# Side-chain changes in a nanobody against a putative quinol monooxygenase

The target, a putative quinol monooxygenase from an unclassified Frankia, had the sequence: MPPVAVMFTFSVPADKIDDAIGILGEISAAMKAEEPAVLMHVSHQRADKPGSFAFYELYPDETAFKAHGKGPIMKAAGRRLNALMEQPGKGFILSPVTGVGLPTSARP

The starting binder, a 116-residue nanobody (VHH), had the sequence: EVQLVESGGGLVQPGRSLTLSCAASGFKKKILSAGWYRQAPGKQRELVAAIPKDGTYYADSVKGRFTISRDNAKNSIYLQMNSLRPEDTALYYCAASAWGDENTYWGQGTQVTVSS

This is the structural model for those sequences.
Amino acid sequence: MPPVAVMFTFSVPADKIDDAIGILGEISAAMKAEEPAVLMHVSHQRADKPGSFAFYELYPDETAFKAHGKGPIMKAAGRRLNALMEQPGKGFILSPVTGVGLPTSARP
Amino acid sequence: EVQLVESGGGLVQPGRSLTLSCAASGFKKKILSAGWYRQAPGKQRELVAAIPKDGTYYADSVKGRFTISRDNAKNSIYLQMNSLRPEDTALYYCAASAWGDENTYWGQGTQVTVSS
């Protein structure tokens, strides 16, 4: 099965930025402990617009992608993060093409 | 063309119930996330309830009184509002995003007024 990447973006009000960063940290720590199949799950804050965030997500296949989405971490912390969002988050499903640092299990 | 159409708003007395409906049409890709937002005069728009890709969420101010649900067969999203209070008075918007779409789509809103 081919590898899957995701770009997910969202925004929060200025007074909720620190709360969002805290929740993102909780998600990362829990995923490190409990979801070893996920290859990358990195959150980003826009430098020019601090209330705007993005995830880059990388999975070895669609099975791992779906398991993350259905897993308890996203059901719990994802709900808390959504409570801060100004609008529904946006996402794109991507196929890896090439890269430096791309894990062997995510190579086409 | 993607459209979200809200209905079910109105004037009601405190303690009464309303059901808001959001009919979605024109989406060519799977809905990623959807929710209800509200804006009272002079205030910023706030989340009321959401169905992200996994589960449901409610603002603290409506928890236990409001229920969001989705009917995929009718392509519709509902907000059951019980025990309405004057502070629930607002213009209520349905909003959604879909996988692979850069846009967030919004309805025009439906007014809910809770007054004696």
């Amino acid at each position: 099965m081919p590898p899957v990447a995701v770009m997910f973006t969202f925004s929060v009000p200025a007074d909720k930025i620190d709360d969002a960063i805290g929740i993102l940290g909780e998600i990362s720590a829990a995923m490190k402990a409990e979801e070893p199949a996920v290859l990358m799950h990195v959150s980003h804050q826009r430098a020019d617009k601090p209330g705007s965030f993005a995830f880059y997500e990388l999975y070895p296949d669609e099975t791992a992608f779906k398991a993350h989405g259905k897993g308890p971490i996203m059901k719990a912390a994802g709900r808390r993060l959504n409570a801060l969002m100004e609008q529904p988050g946006k996402g794109f499903i991507l196929s890896p093409v090439t890269g430096v640092g791309l894990p062997t299990s995510a190579r086409p | 063309e993607v459209q979200l159409v809200e209905s079910g708003g109105g004037l009601v007395q405190p303690g009464r119930s309303l059901t808001l409906s959001c009919a979605a049409s024109g989406f060519k890709k799977k809905i990623l996330s959807a929710g209800w937002y509200r804006q009272a005069p002079g205030k910023q728009r706030e989340l009321v309830a959401a169905i992200p890709k996994d589960g449901t969420y409610y603002a603290d101010s409506v928890k236990g009184r409001f229920t969001i649900s989705r009917d995929n067969a009718k392509n519709s999203i509902y907000l059951q509002m019980n025990s309405l209070r004057p502070e629930d008075t607002a213009l209520y918007y349905c909003a959604a995003s879909a996988w692979g779409d850069e846009n967030t789509y919004w309805g025009q809103g439906t007014q809910v007024t809770v007054s004696s």

The site comprised target strand residues Val6, Phe8 and Lys90 to Ile93, the loop through Gln87, Pro88 and Gly89, and helical residues including Phe65, Arg79 and Asn82. The binder's CDR3 lay along the loop and strands, CDR1 reached the strands, and CDR2 faced the helical part.

Numbering is sequential along each chain and follows no antibody scheme. Each step mutated the current lead, meaning the best binder so far. All structures and binding outcomes were computed rather than measured.

## Step 1: A95M, S97M and E102N

In the starting binder, Ala95 rested on target Pro88, Ser97 hydrogen-bonded to the backbone of target Gly89, and Glu102 met target Lys90 and Phe92. With all three replaced, affinity probably sank far below that of the starting design. No reliable pose emerged, so the cause remained uncertain, although two methionines may have crowded a space fitted to small residues.

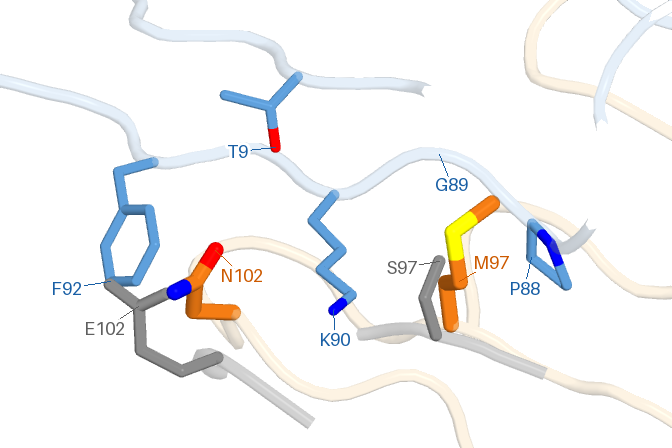
S97M and E102N laid onto the earlier design's pose, with old side chains gray, new ones orange and target residues, including Pro88, Lys90 and Phe92, blue. Throughout, dashed lines are the polar contacts of just the one model drawn; the discussion ignores those that don't recur across predictions.

## Step 2: L32D

Binder Leu32, in CDR1, lay against target Phe8 and Lys90. In the L32D variant, predicted recognition of the target was much poorer. The binder could not be placed with confidence. Leucine suits an aromatic ring and the hydrocarbon stem of a lysine, and a short, charged aspartate presumably could not replace that nonpolar contact.

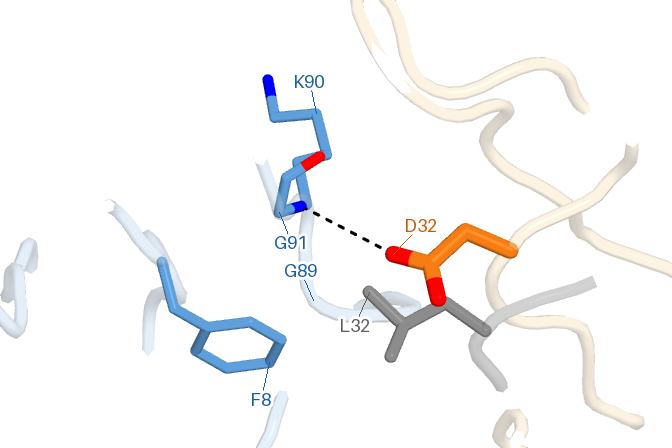
L32D beside target Phe8 and Lys90.

## Step 3: G100N

Binder Gly100, in CDR3, shared a main-chain hydrogen bond with target Gly91. G100N was a predicted gain for binding, and the variant became the current lead. Asn100 kept that bond, leaned on target Phe92 and added a hydrogen bond to the backbone of target Ile93. The gain likely came from extending the pairing along the strand, a role well suited to a small amide.

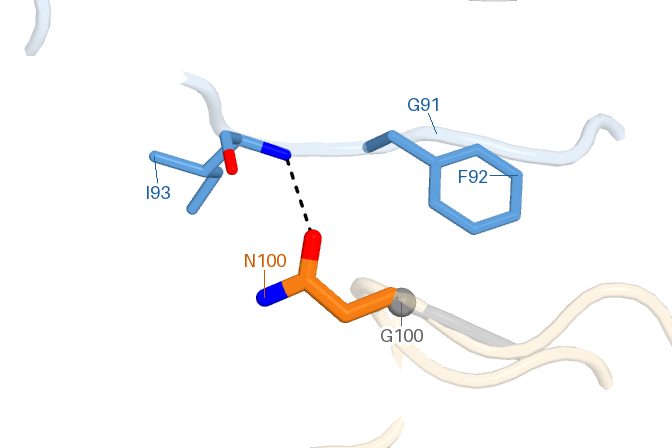
G100N beside target Gly91, Phe92 and Ile93.

## Step 4: L32Y, Y57W and A95L

Three binder residues were enlarged: Leu32 on target Phe8 and Lys90, Tyr57 of CDR2 on target Gly78, Arg79 and Asn82, and Ala95 on target Pro88. In brief, the prediction was far worse.

Tyr32 kept target Phe8 but left Lys90, bonding instead to the Gly89 backbone, while binder Ser97 lost its own bond there. Trp57 lay on target Arg79 and Ala83, and Leu95 stayed on Pro88. The added bulk may have disturbed the fit around the target loop, though no single mutation could be blamed.

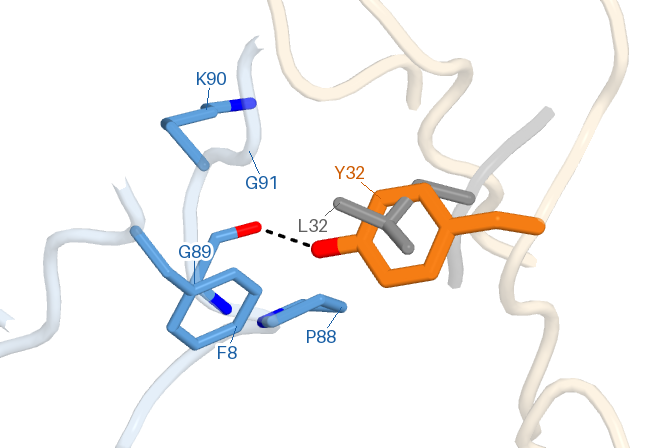
L32Y with target Phe8, Gly89 and Lys90.

## Step 5: T56S, Y57E and T104D

Binder Thr56 grazed target Arg79, Tyr57 lay on the same helix, and Thr104 of CDR3 covered target Gln87 and Pro88. The mutated binder was predicted to grip the target about as tightly as the current lead and was not kept.

Ser56 remained marginal, Glu57 formed a salt bridge with target Arg79, and Asp104 paired with target Lys90 and bonded to Gln87. Such charge pairs may only have repaid the cost of removing water from them.

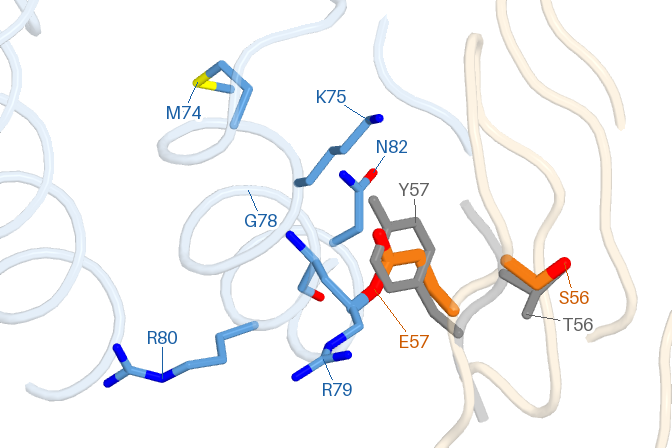
Y57E and T56S near target Gly78, Arg79 and Asn82.

## Step 6: S33Q, K53L and T104V

Binder Ser33, in CDR1, scarcely reached target Asn82 and Pro88. Binder Lys53 brushed target Phe65, and Thr104 sat on target Gln87 and Pro88. The variant's affinity was estimated to be higher than that of the current lead, and all three mutations were carried forward.

Gln33 rested on target Pro88 and hydrogen-bonded to Asn82 and the Gly89 backbone, bridging helix and loop. Val104 kept the threonine's contacts and added target Lys90, whereas Leu53 had no lasting partner. The contacts pointed to Gln33 and Val104, but neither was tested alone.

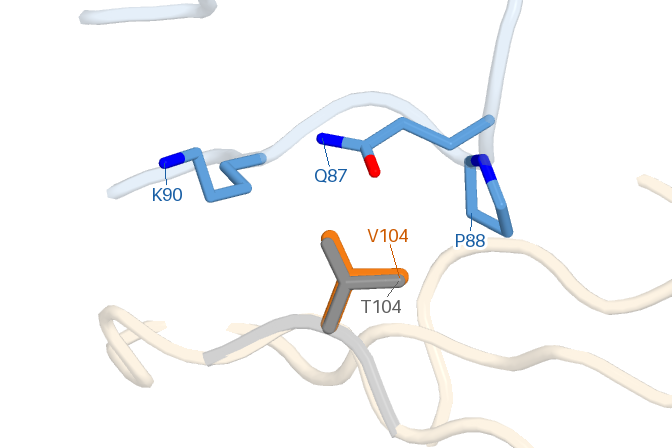
T104V with target Gln87, Pro88 and Lys90.

## Step 7: Q33I, W99L and D101A

Binder Gln33 bridged the target's helix and loop, Trp99 of CDR3 nestled among target Val6, Phe65 and Gly91 to Ile93, and Asp101 skimmed that strand. The variant's affinity probably fell far below that of the current lead. No dependable pose was obtained. Isoleucine lacks glutamine's amide and leucine covers less surface than tryptophan, so either loss could have contributed.

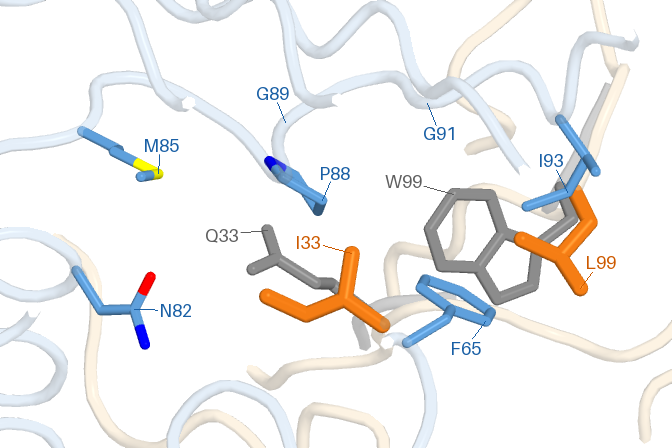
Q33I and W99L with target Phe65, Asn82, Pro88 and Ile93.

## Step 8: Q33S, N100G and V104T

These reversions removed the binder's bridging Gln33, its strand-binding Asn100 and the Val104 that reached target Lys90. Modelled recognition of the target was much poorer.

Ser33 only brushed target Pro88, Gly100 retained just the main-chain bond, and Thr104 lost target Lys90. Since this variant differed from the start only by K53L, that mutation alone evidently could not sustain the earlier gains.

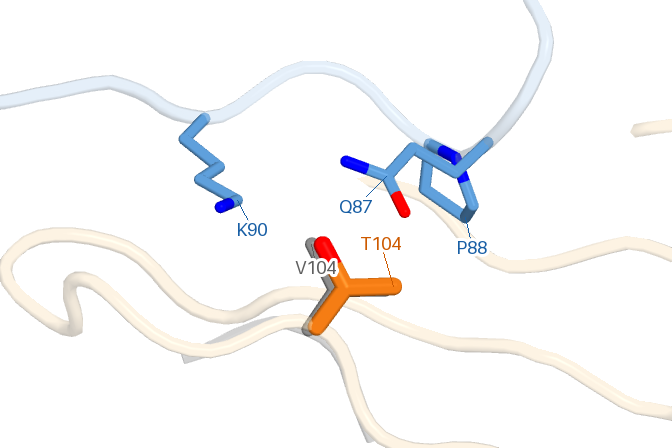
V104T with target Gln87, Pro88 and Lys90.

## Step 9: S97T

Binder Ser97, in CDR3, hydrogen-bonded to the backbone of target Gly89. S97T was predicted to be binding-neutral, and serine was retained. Threonine preserved the bond and added contact with target Pro88 and Gly89, while binder Val104 lost touch with Pro88. One contact may simply have been traded for another.

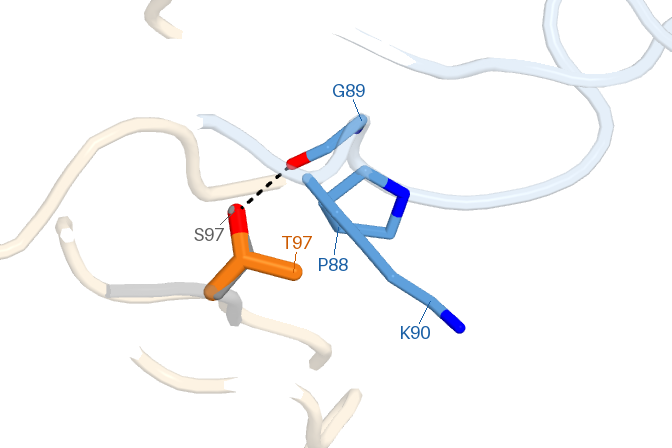
S97T beside target Pro88, Gly89 and Lys90.

## Step 10: Y57H, E102G and V104G

Binder Tyr57 lay on target Gly78 and Arg79, Glu102 on target Phe92, and Val104 on target Gln87, Pro88 and Lys90. In a word, the computed outcome was worse.

His57 met target Arg79 and Ala83, but both glycines made only faint contact. Removing these side chains plausibly cost packing and left CDR3 more flexible.

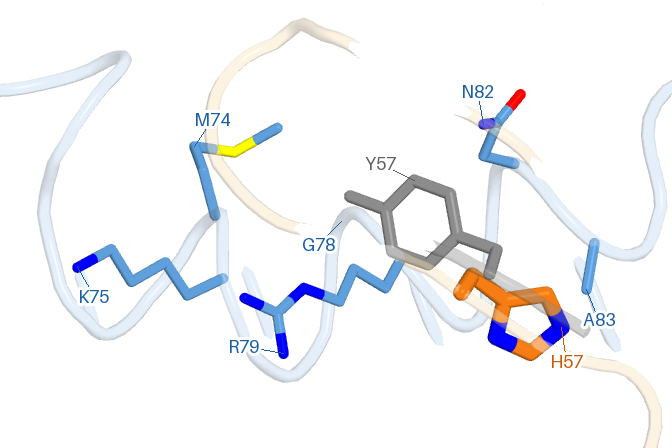
Y57H near target Gly78, Arg79 and Ala83.

## Step 11: G55N, Y57G and S97T

Binder Gly55 had no stable partner, Tyr57 covered target Gly78 and Arg79, and Ser97 bonded to target Gly89. This form was expected to hold the target about as tightly as the current lead, which stayed in place.

Asn55 reached target Lys75, Gly57 hardly touched target Arg79, and Thr97 behaved as before. Either the tyrosine ring contributed little or the new contacts offset its loss.

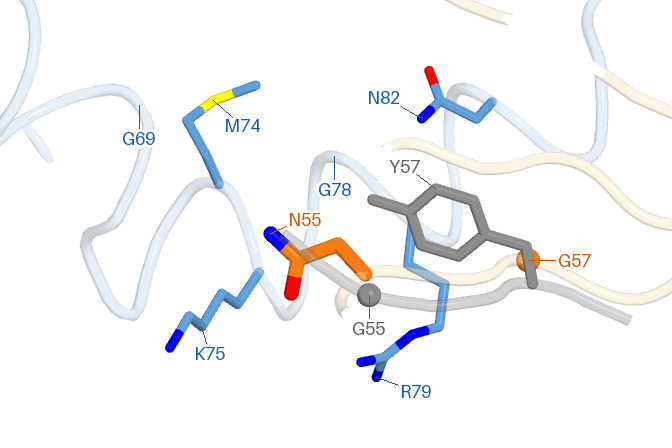
Y57G and G55N near target Lys75, Gly78 and Arg79.

## Step 12: L32N, Y57E and A98N

Binder Leu32 pressed against target Phe8 and Lys90, Tyr57 lay on the target helix, and Ala98 grazed target Gly91. The variant's affinity was estimated to be lower than that of the current lead.

All three new residues made only glancing contacts, and Glu57 did not form the salt bridge seen in step 5. Loss of the leucine's nonpolar packing was a likely cause, consistent with L32D.

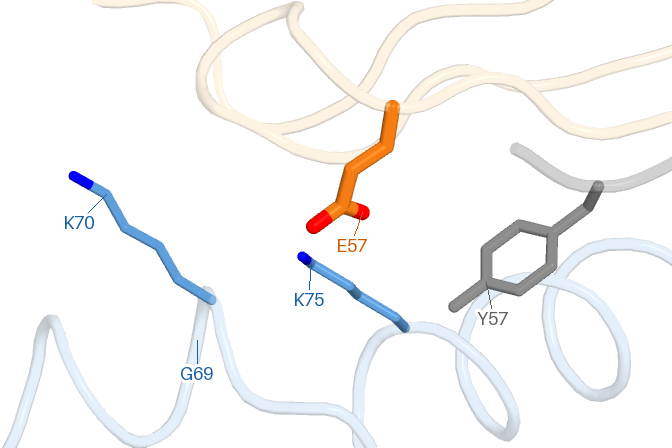
Y57E near target Gly69, Lys70 and Lys75, with the old binder laid onto the new pose.

## Step 13: W99M, N103E and V104S

Binder Trp99 spanned the hydrophobic patch around target Val6, Phe65 and Ile93, Asn103 brushed target Lys90, and Val104 covered the adjoining loop. Affinity probably dropped far below that of the current lead.

Met99 retained only target Ile93. Glu103 stayed peripheral, and Ser104 hydrogen-bonded to target Gln87 and the Pro88 backbone. Those bonds apparently could not make up for the packing lost with the indole and the valine.

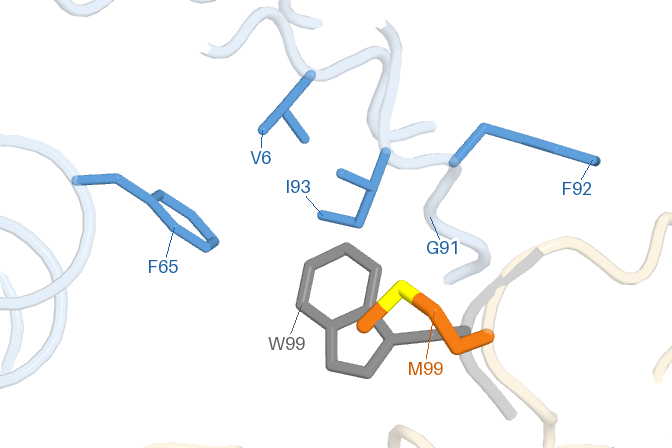
W99M among target Val6, Phe65, Phe92 and Ile93.

## Step 14: A96I, W99Y and D101L

Binder Trp99 occupied the same patch, while Ala96 lightly touched target Pro88 and Asp101 skimmed target Gly91 and Phe92. In this variant, predicted recognition was much poorer.

Tyr99, like methionine, kept only target Ile93, and Ile96 and Leu101 made little contact. Binder Gln33 also lost its bond to target Asn82. An aromatic ring alone seemed insufficient, suggesting that the patch needed the breadth of tryptophan's fused rings.

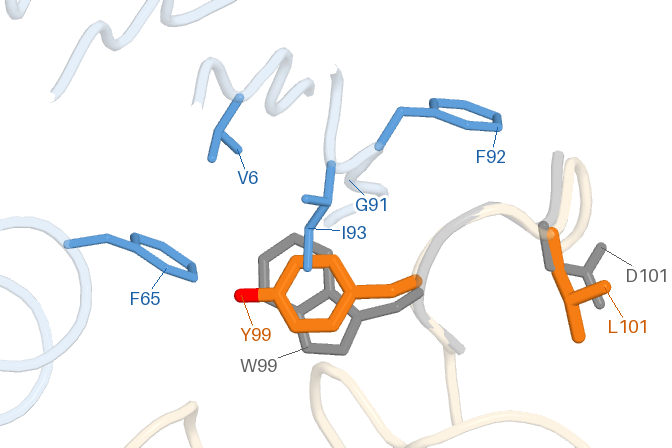
W99Y and D101L with target Val6, Phe65, Phe92 and Ile93.

## Step 15: D54Y, D101I and E102F

Three acidic binder residues were replaced: Asp54 of CDR2 on target Lys75, Asp101 at the fringe of the target strand, and Glu102 on target Phe92. The resulting form was predicted to grip far less tightly.

The pose shifted, with Tyr54 on target Met74, Ile101 still marginal, and Phe102 meeting target Lys90 and Phe92. Added bulk or the loss of negative charge near a lysine-rich surface may have been responsible, but the contacts did not settle this.

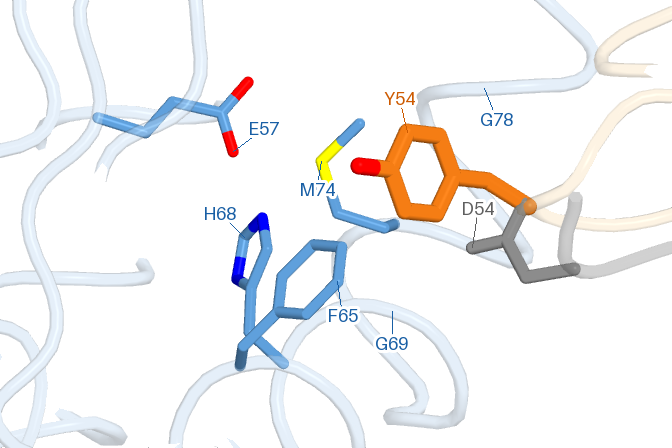
D54Y near target Phe65, His68 and Met74, with the old binder laid onto the new pose.

## Step 16: L32H, Y57H and S97D

Binder Leu32 touched target Phe8 and Lys90, Tyr57 touched target Gly78 and Arg79, and Ser97 bonded to target Gly89. Estimated affinity was far lower than that of the current lead.

His32 kept only target Phe8, His57 engaged target Arg79, and Asp97 formed a salt bridge with target Lys90 and a bond to the Gly91 backbone. However, binder Gln33 lost target Asn82, and Val104 lost target Gln87. The new polar contacts may have been outweighed by disrupted packing and the cost of burying a charge.

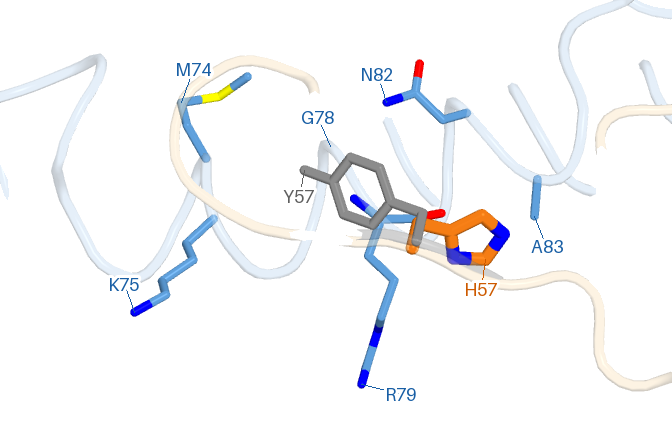
Y57H beside target Gly78, Arg79 and Asn82.

## Step 17: Y57G

Binder Tyr57, lying on target Gly78 and Arg79, was now mutated alone. In a word, the prediction was neutral, and tyrosine was kept.

Gly57 scarcely reached target Arg79, binder Asp54 gained contact with target Lys70, and binder Lys63 no longer sat near the like-charged target Arg79. The ring thus appeared to offer little net benefit, suggesting that the losses in steps 4, 10, 12 and 16 owed more to the accompanying mutations.

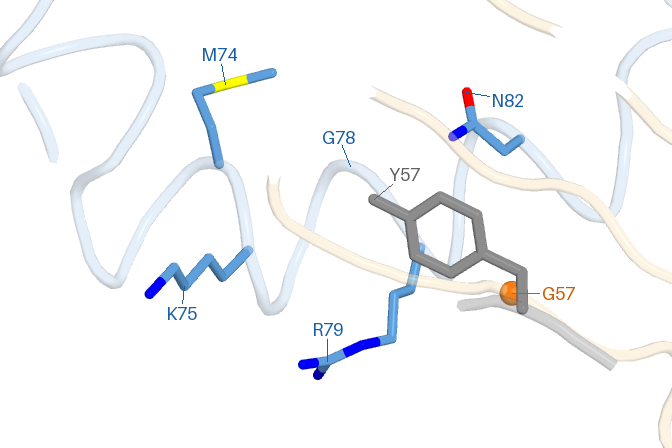
Y57G near target Lys75, Gly78 and Arg79.

## Step 18: L32D, Q33F and S97Y

Binder Leu32 lay on target Phe8 and Lys90, Gln33 linked target Asn82 to Gly89, and Ser97 also bonded to that glycine. In the predicted complex, the variant's binding was worse than that of the current lead.

Asp32 had no persistent contact, Phe33 rested on target Pro88 without the amide's bonds, and Tyr97 met target Lys90 and the Gly91 backbone. Binder Trp99 exchanged target Phe65 for Phe8. The new rings may have compensated only partly for the lost leucine and hydrogen bonds.

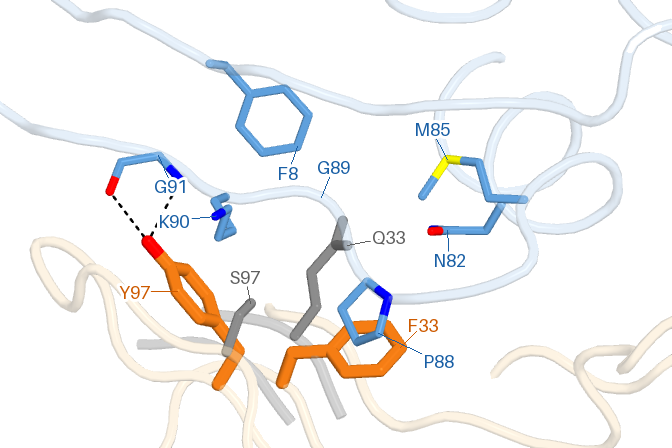
Q33F and S97Y with target Asn82, Pro88, Lys90 and Gly91.

## The design carrying S33Q, K53L, G100N and T104V

The best design overall was the one reached in step 6: EVQLVESGGGLVQPGRSLTLSCAASGFKKKILQAGWYRQAPGKQRELVAAIPLDGTYYADSVKGRFTISRDNAKNSIYLQMNSLRPEDTALYYCAASAWNDENVYWGQGTQVTVSS

It was predicted to bind far better than the starting nanobody, and its interface was modelled with confidence.

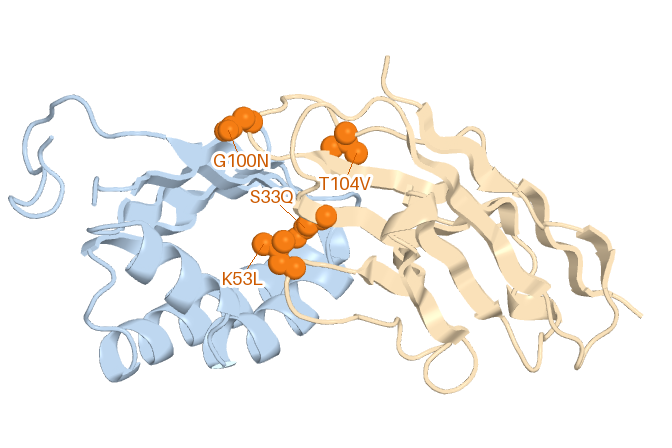
The whole final complex, with the target pale blue, the binder pale orange and the side chains changed by S33Q, K53L, G100N and T104V as orange spheres.

## What the predictions favored

The predictions favored a binder that followed the target from Gln87 to Ile93, combining nonpolar packing with hydrogen bonds to its backbone. Binder position 99 appeared to need tryptophan, although it was never varied alone, and position 32 favored leucine over every more polar replacement tried. Neutral polar side chains suited the backbone: asparagine at binder position 100, glutamine at 33, and serine or threonine at 97. Valine at 104 and a small alanine at 95 fitted against the target loop, while binder position 57 tolerated even glycine.

The predictions disfavored shrinking binder Trp99 or placing a charge at position 32. Combinations that enlarged binder Ala95, stripped CDR3 side chains to glycine or replaced several acidic residues with bulky ones also fared poorly. New salt bridges to target Arg79 or Lys90 brought no predicted net gain in the variants that formed them.